Scientist: The target is a DprA winged helix domain-containing protein from Flavobacteriia: MLNPNLTAQEQSVLKAVQAEHLTSFEILKKVEDVSMILSLYNILDQLNNKGVIKSYMKQDLKYHYAA

The starting nanobody, numbered sequentially along its chain, is: QVQLQESGGGLVQPGSSLRLSCAASGFTFGSSDMHWVRQAPGKGPEWVSIIWAVGGETNYATSVKGRFSISRDNPSKTLYLQMNSLRPEDSAVYYCARDLWGGGGGGGGDLYFDYRGQGTQVTVSS

The two are predicted to dock like this:
Amino acid sequence: MLNPNLTAQEQSVLKAVQAEHLTSFEILKKVEDVSMILSLYNILDQLNNKGVIKSYMKQDLKYHYAA
Amino acid sequence: QVQLQESGGGLVQPGSSLRLSCAASGFTFGSSDMHWVRQAPGKGPEWVSIIWAVGGETNYATSVKGRFSISRDNPSKTLYLQMNSLRPEDSAVYYCARDLWGGGGGGGGDLYFDYRGQGTQVTVSS
Repeated sequence: MLNPNLTAQEQSVLKAVQAEHLTSFEILKKVEDVSMILSLYNILDQLNNKGVIKSYMKQDLKYHYAA
Repeated sequence: QVQLQESGGGLVQPGSSLRLSCAASGFTFGSSDMHWVRQAPGKGPEWVSIIWAVGGETNYATSVKGRFSISRDNPSKTLYLQMNSLRPEDSAVYYCARDLWGGGGGGGGDLYFDYRGQGTQVTVSS
């Protein structure tokens, strides 16, 4: 059952980070319906604001994962 | 403190090429993802390109893909933008920017970029 608070692009990004913790670059490569990094940043902000992802720094890289 | 200085702009004809430079200091350039952003008169900032520090991968706005090429030289702490096949709609002040790490937390409502240079003017006119 779809979450009515997530757009199609938001769902694609969330699905990508459910399996593993990914950087924004890795997400951008995996998610076909998001082609520009600035668009991805907006999606990650929305997902974080909705509480469905979290992030952390490791070795100067920021990783995202499903909360 | 972060300093960014852009150069290489000018007045050129359509179809011309220009190479922009950005001299960076006050931060660890080699570990920073870097962007070019442009702003035409009366318009908001428009993102142009990113180059990642790790791996040197790049991403472009659709309006410039295939014509512009971003690059970096970490020993000289310099970012470049090679602009080919310039069009009148590319006319803008061009800024380099350090990625402040947007998306996924800590970035809500704030700029994704830290840009402090005065920019370099590119004018494409027949």

Colleague: All structures and effects on binding here are predicted by a model, with nothing measured.

Scientist: Rate the binder replacements G104→S/Y112→H as positive, negative, or null for affinity.

Colleague: Negative, most likely, so the starting design remains the parent sequence. In the binder's CDR3, the G104 backbone hydrogen-bonds to target D45 and S55, while Y112 rests against target L38, Y41 and D45 and hydrogen-bonds to N42 and D45. The variant cannot be placed reliably, but histidine may be too short to preserve the tyrosine's bonds.

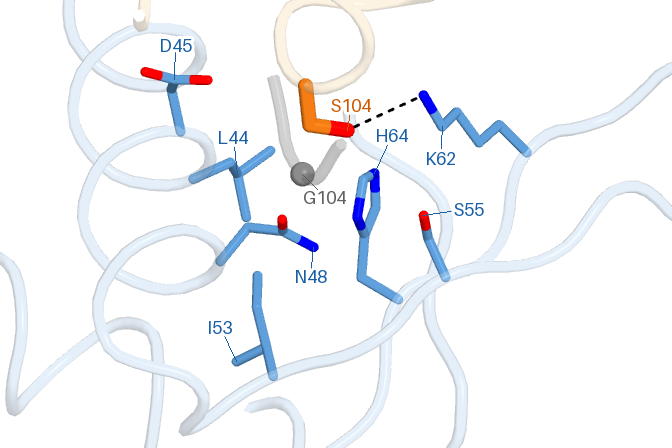
G104→S near target D45, S55 and K62, with the old side chain gray, the new one orange and target residues blue. Here and below, any dashes link polar atoms that lie close in one sampled model; some don't hold up in repeat predictions, and the text doesn't count them.

Scientist: Can you tell me whether D99→E/G105→T damages the interface?

Colleague: Yes, binding likely suffers badly. In CDR3, D99 touches and hydrogen-bonds to target Y41, and the G105 backbone bonds to target K62. No dependable pose emerges. Glutamate might overshoot its partner, and branched threonine might restrict the loop.

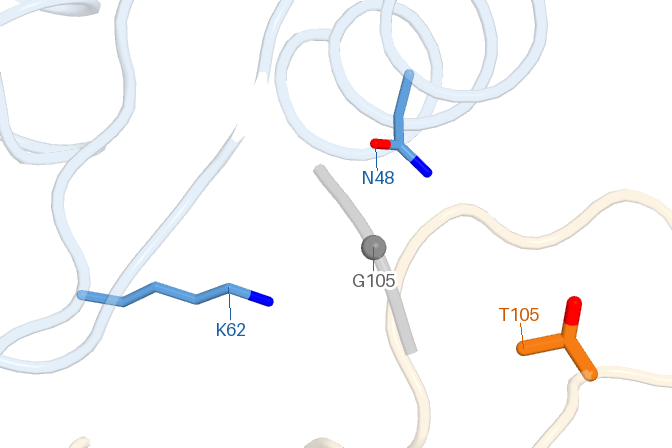
G105→T overlaid on the parent's pose, near target N48 and K62.

Scientist: Relative to the parent sequence, is G105→R/Y112→E a tighter or a looser binder?

Colleague: Looser, by prediction, and its placement is uncertain. This step replaces both the glycine bonded to target K62 and the ring covering target L38 and Y41. Glutamate could also bring an unwelcome negative charge toward target D45.

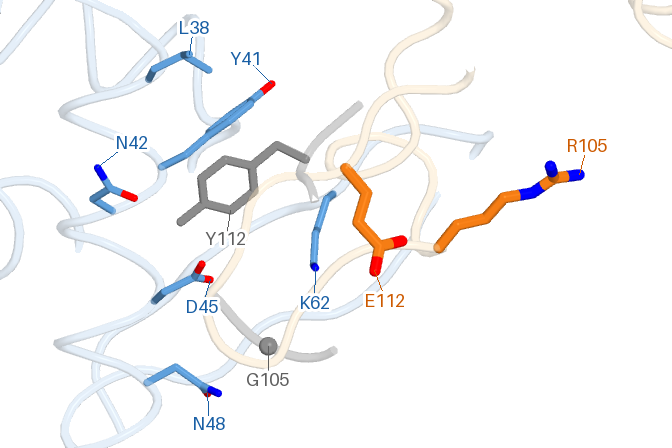
G105→R/Y112→E with target L38, Y41, D45 and K62.

Scientist: If N59→V/G107→E were adopted, would it be worth keeping?

Colleague: No, predicted binding declines sharply. N59, in CDR2, lies against target L28 and hydrogen-bonds to the target backbone at S35 and I37, which valine's side chain cannot do. G107, in CDR3, grazes target D45, so glutamate might be repelled. The new contacts are unresolved.

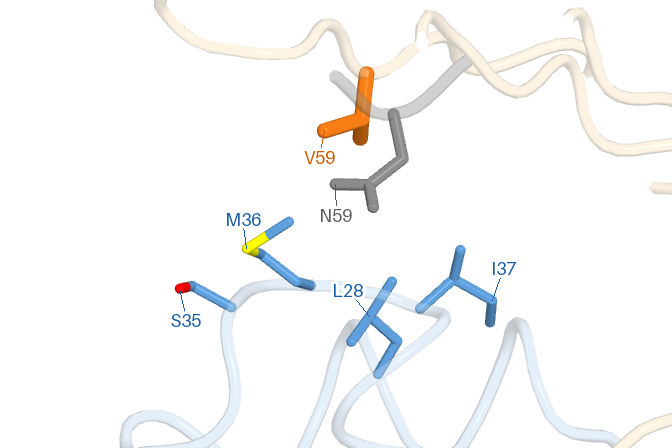
N59→V among target L28, S35, M36 and I37.

Scientist: How would you rate N59→M/Y112→F for affinity?

Colleague: Negative, most likely. There is no trustworthy pose, but both replacements remove hydrogen-bonding groups: the amide that reaches the target backbone, and the hydroxyl facing target N42 and D45. Hydrophobic bulk seems insufficient in at least one of these places.

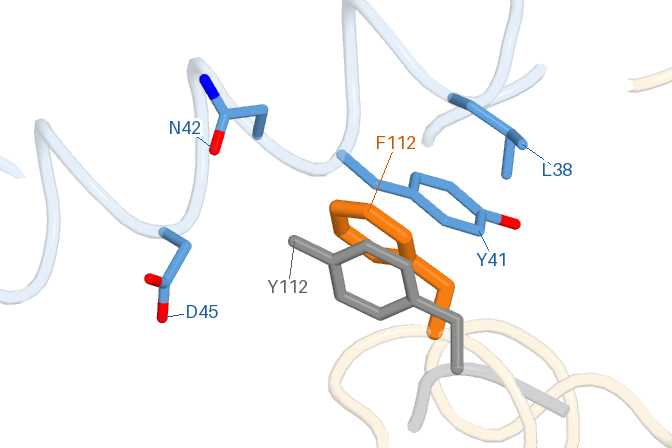
Y112→F beside target L38, Y41, N42 and D45.

Scientist: Does W101→Y/G104→R damage the interface?

Colleague: No, it likely benefits binding, and this becomes the parent sequence. In CDR3, W101 leans on target K62 and H64, whereas Y101 contacts target Y41, L44 and H64 and bonds to K62 through its backbone. R104 trades glycine's backbone bonds to target D45 and S55 for a salt bridge with target D60. Binder N59 loses touch with target L28. A better-fitting ring, the charge pair, or both could explain the gain.

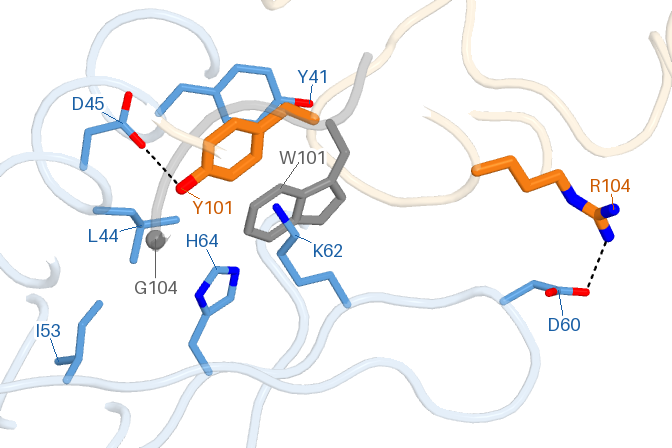
W101→Y/G104→R with target Y41, L44, D60, K62 and H64.

Scientist: Is E57→S/F113→I tighter or looser than this parent sequence?

Colleague: Much looser, the model suggests. E57 in CDR2 sits against target F25, and F113 in CDR3 against target L38. Smaller side chains may leave these hydrophobic residues poorly covered, although the variant has no reliable placement to confirm that.

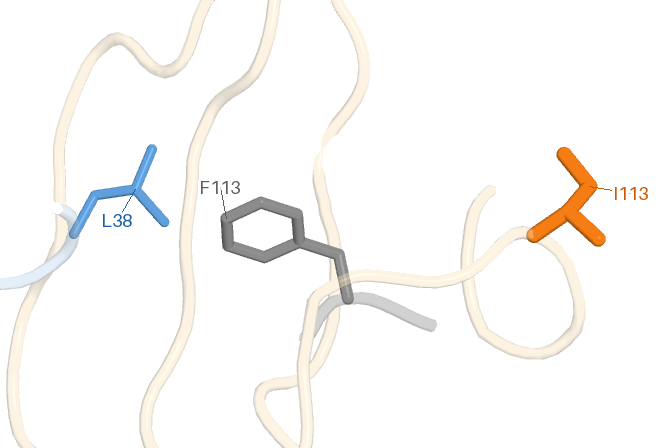
F113→I overlaid on the parent's pose, beside target L38.

Scientist: Would G102→D/G108→A be worth keeping for binding?

Colleague: No, binding is expected to decline. These CDR3 glycines only brush the target, G102 at L61 and K62, and G108 at D45. Such light contacts explain little, and the new pose is uncertain. The loop may need glycine's flexibility, or tolerate the added charge poorly.

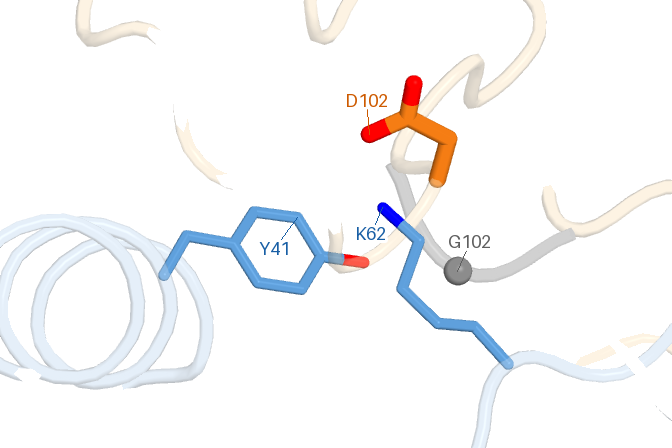
G102→D overlaid on the parent's pose, near target Y41 and K62.

Scientist: Rate G103→I/D110→G for affinity: positive, negative, or null?

Colleague: Strongly positive, most likely, and both CDR3 replacements join the parent sequence. G103 skims target M57, while I103 makes no lasting contact. D110 has no stable partner on the target, but the G110 backbone hydrogen-bonds to target D45. Binder N59 also regains target L28, Y101 bonds to target H64, and the G106 backbone bonds to target K62. Removing a negative charge plausibly lets the loop settle against D45, though neither replacement is tested alone.

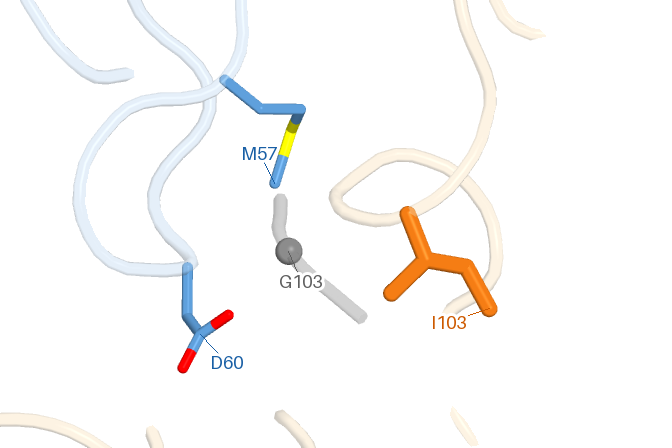
G103→I with target M57 and D60.

Scientist: Would you be able to tell me whether S32→H/G102→L harms the interface?

Colleague: Yes, binding likely suffers, so the pair is dropped. Position 32 in CDR1 has no persistent target contact with either side chain. G102 lightly touches target M57 and K62, and L102 presses against both, plus target L61. That added packing does not explain the loss.

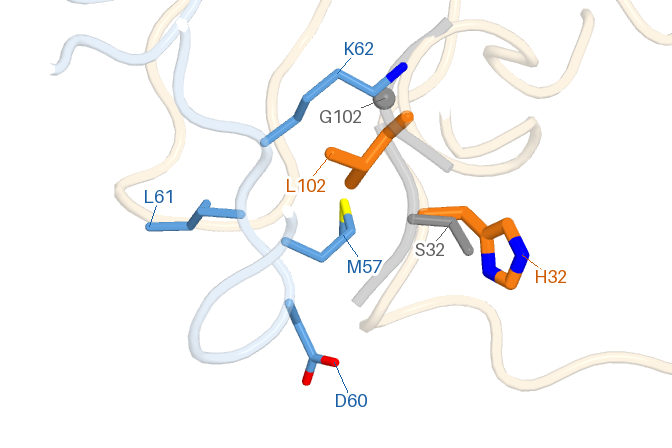
S32→H/G102→L with target M57, D60, L61 and K62.

Scientist: Relative to the parent sequence, is D33→A/G102→L tighter or looser?

Colleague: Tighter, by prediction, and both are carried forward. Position 33 in CDR1 has no steady hold on the target before or after. Here L102 only grazes target S24, Y41, M57 and K62, while the binder's G106 backbone gains a bond to target S55. Since leucine also appears in the previous step, its companion replacement seems to matter. Removing the aspartate may help CDR3 settle indirectly.

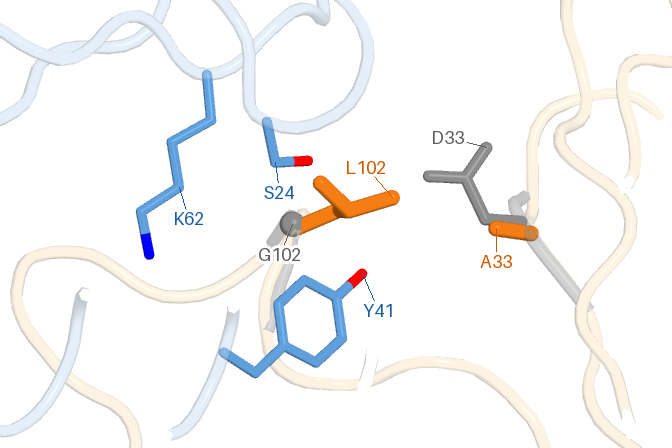
D33→A/G102→L with target S24, Y41 and K62.

Scientist: If D99→V/G106→Y were adopted, would it be worth keeping?

Colleague: No, computed binding falls steeply, with no convincing pose. Valine cannot reproduce the side-chain bond from D99 to target Y41. In CDR3, G106 brings its backbone to target S55 and K62, a close approach that tyrosine could obstruct.

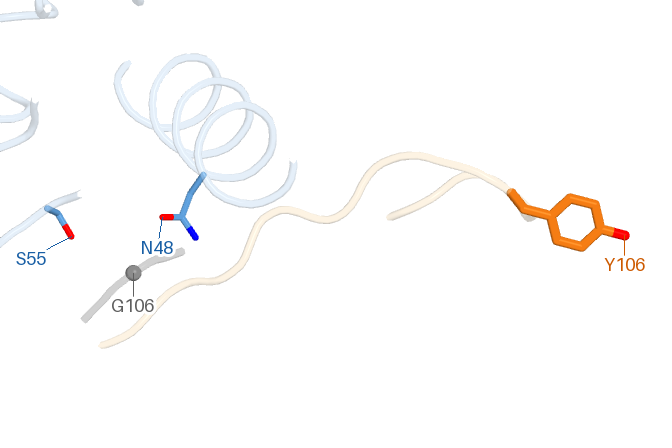
G106→Y overlaid on the parent's pose, near target N48 and S55.

Scientist: Is W52→I/Y101→V positive, negative, or null for affinity?

Colleague: Strongly negative, most likely. W52 in CDR2 spans target F25 and I37, but isoleucine reaches only F25. V101 keeps target Y41 and loses L44, K62 and H64. Binder G110 also loses its bond to target D45, and Y112 its bond to the target's Y41 backbone. Binder E57 gains a salt bridge with target K29, and N59 a contact with target F25, apparently too little to offset losing both rings.

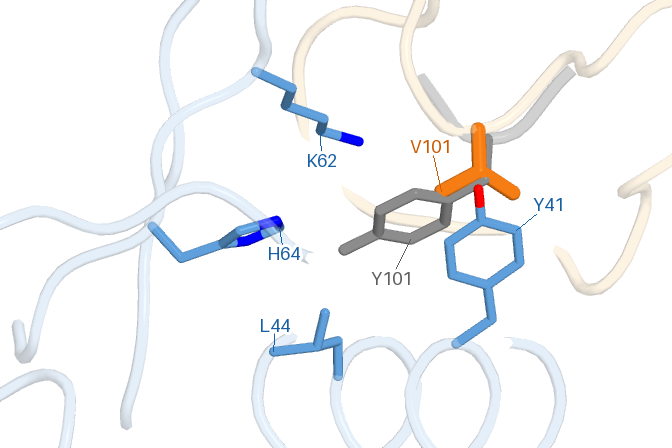
Y101→V among target Y41, L44, K62 and H64.

Scientist: Can you tell me whether N59→F/D99→Y damages the interface?

Colleague: Yes, binding likely suffers greatly. Two short polar residues, bonded respectively to the target backbone at S35 and I37 and to target Y41, become bulky rings. The resulting arrangement is unclear, but crowding and lost hydrogen bonds are plausible causes.

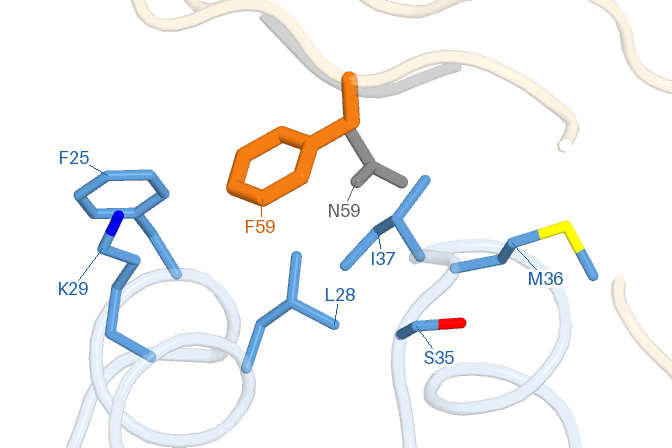
N59→F overlaid on the parent's pose, near target F25, L28, S35 and I37.

Scientist: Does H35→Y/Y101→G bind more tightly or more loosely than the parent sequence?

Colleague: Far more loosely, according to the model, which cannot place it confidently. Glycine removes the ring that meets target Y41, L44 and K62 and bonds to H64. Binder H35 in CDR1 makes only glancing contact with target Y41, and a larger tyrosine might crowd that spot.

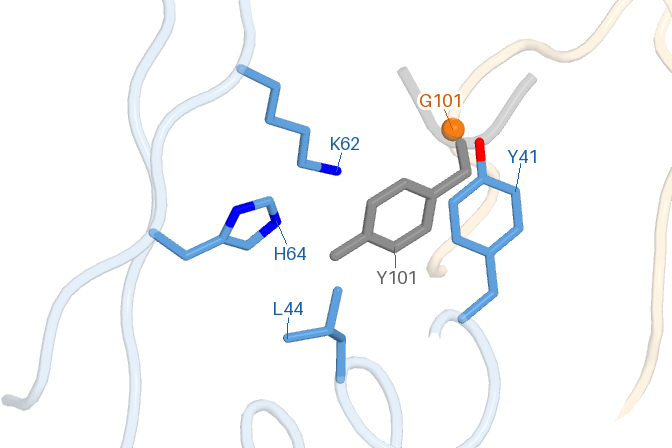
Y101→G overlaid on the parent's pose, with target Y41, L44, K62 and H64.

Scientist: Would W52→L/L102→T be worth adopting?

Colleague: No, predicted binding declines. Like isoleucine, L52 retains target F25 but loses I37. T102 still brushes target Y41, M57 and K62, though no longer S24. Binder I50 and N59 pick up target F25, and E57 pairs with target K29, yet these gains may not make up for tryptophan's breadth.

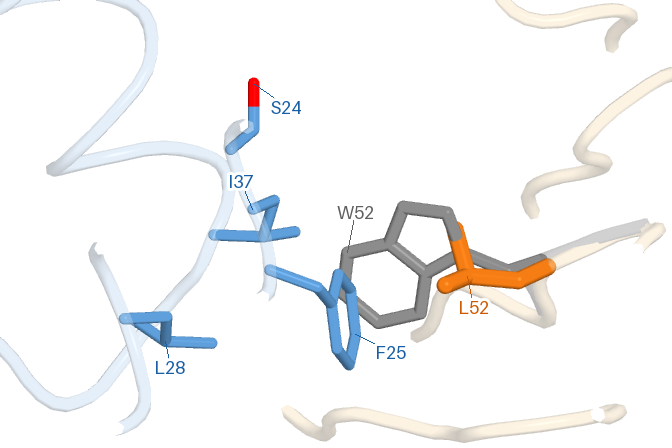
W52→L beside target S24, F25, L28 and I37.

Scientist: Rate A33→D/G110→L as positive, negative, or null for affinity.

Colleague: Strongly negative, most likely. Binder position 33 still has no stable target contact, and L110 loses glycine's backbone bond to target D45. Backbone bonds from binder R104, G106 and G109 to target K62, S55 and D45, respectively, also disappear. Leucine may dislodge the loop, though the restored aspartate could contribute.

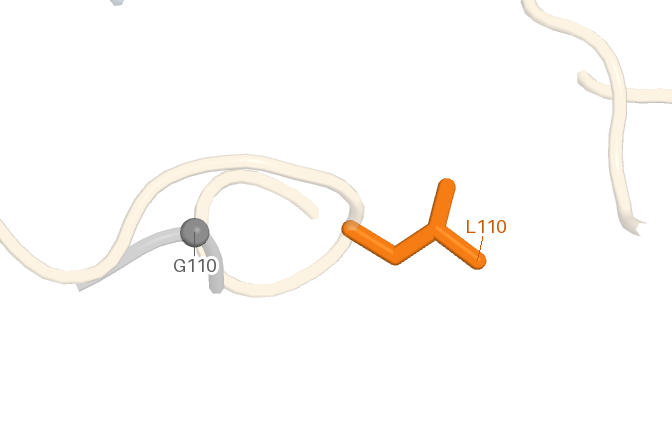
G110→L with the parent binder overlaid on the new pose and no target residue near enough to draw.

Scientist: Which design comes out best overall?

Colleague: The one carrying D33→A/W101→Y/G102→L/G103→I/G104→R/D110→G. It has a confidently modelled interface and is predicted to bind far better than the start: QVQLQESGGGLVQPGSSLRLSCAASGFTFGSSAMHWVRQAPGKGPEWVSIIWAVGGETNYATSVKGRFSISRDNPSKTLYLQMNSLRPEDSAVYYCARDLYLIRGGGGGGLYFDYRGQGTQVTVSS

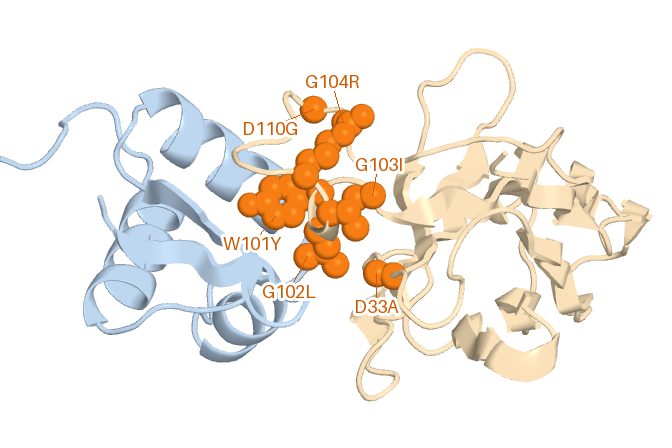
The final complex, with the target pale blue, the binder pale orange and side chains that differ from the start as orange spheres.

Scientist: What does this target want from a binder?

Colleague: The predictions favor broad hydrophobic cover for target F25, M36, I37 and L38, supplied by binder W47 in the framework, I50, W52 and F113, with E57 alongside. They favor short polar side chains at binder N59 and D99, bonding to the target backbone and to target Y41. Tyrosines at binder 101 and 112 combine packing around target Y41 with hydrogen bonds to target H64, N42 and D45.

They also favor a CDR3 that binds through its backbone: R104 and G106 reach target K62, G106 reaches target S55, and glycines 108 to 110 meet target D45. The R104 salt bridge is absent from the final model, so it appears dispensable.

Because replacements come in pairs, individual preferences remain inferences. Still, the predictions argue against swapping the contacting rings for small side chains, putting hydrophobic residues at binder 59 or 99, adding bulk at 106, 108 or 110, and placing acidic residues in the glycine-rich loop near target D45.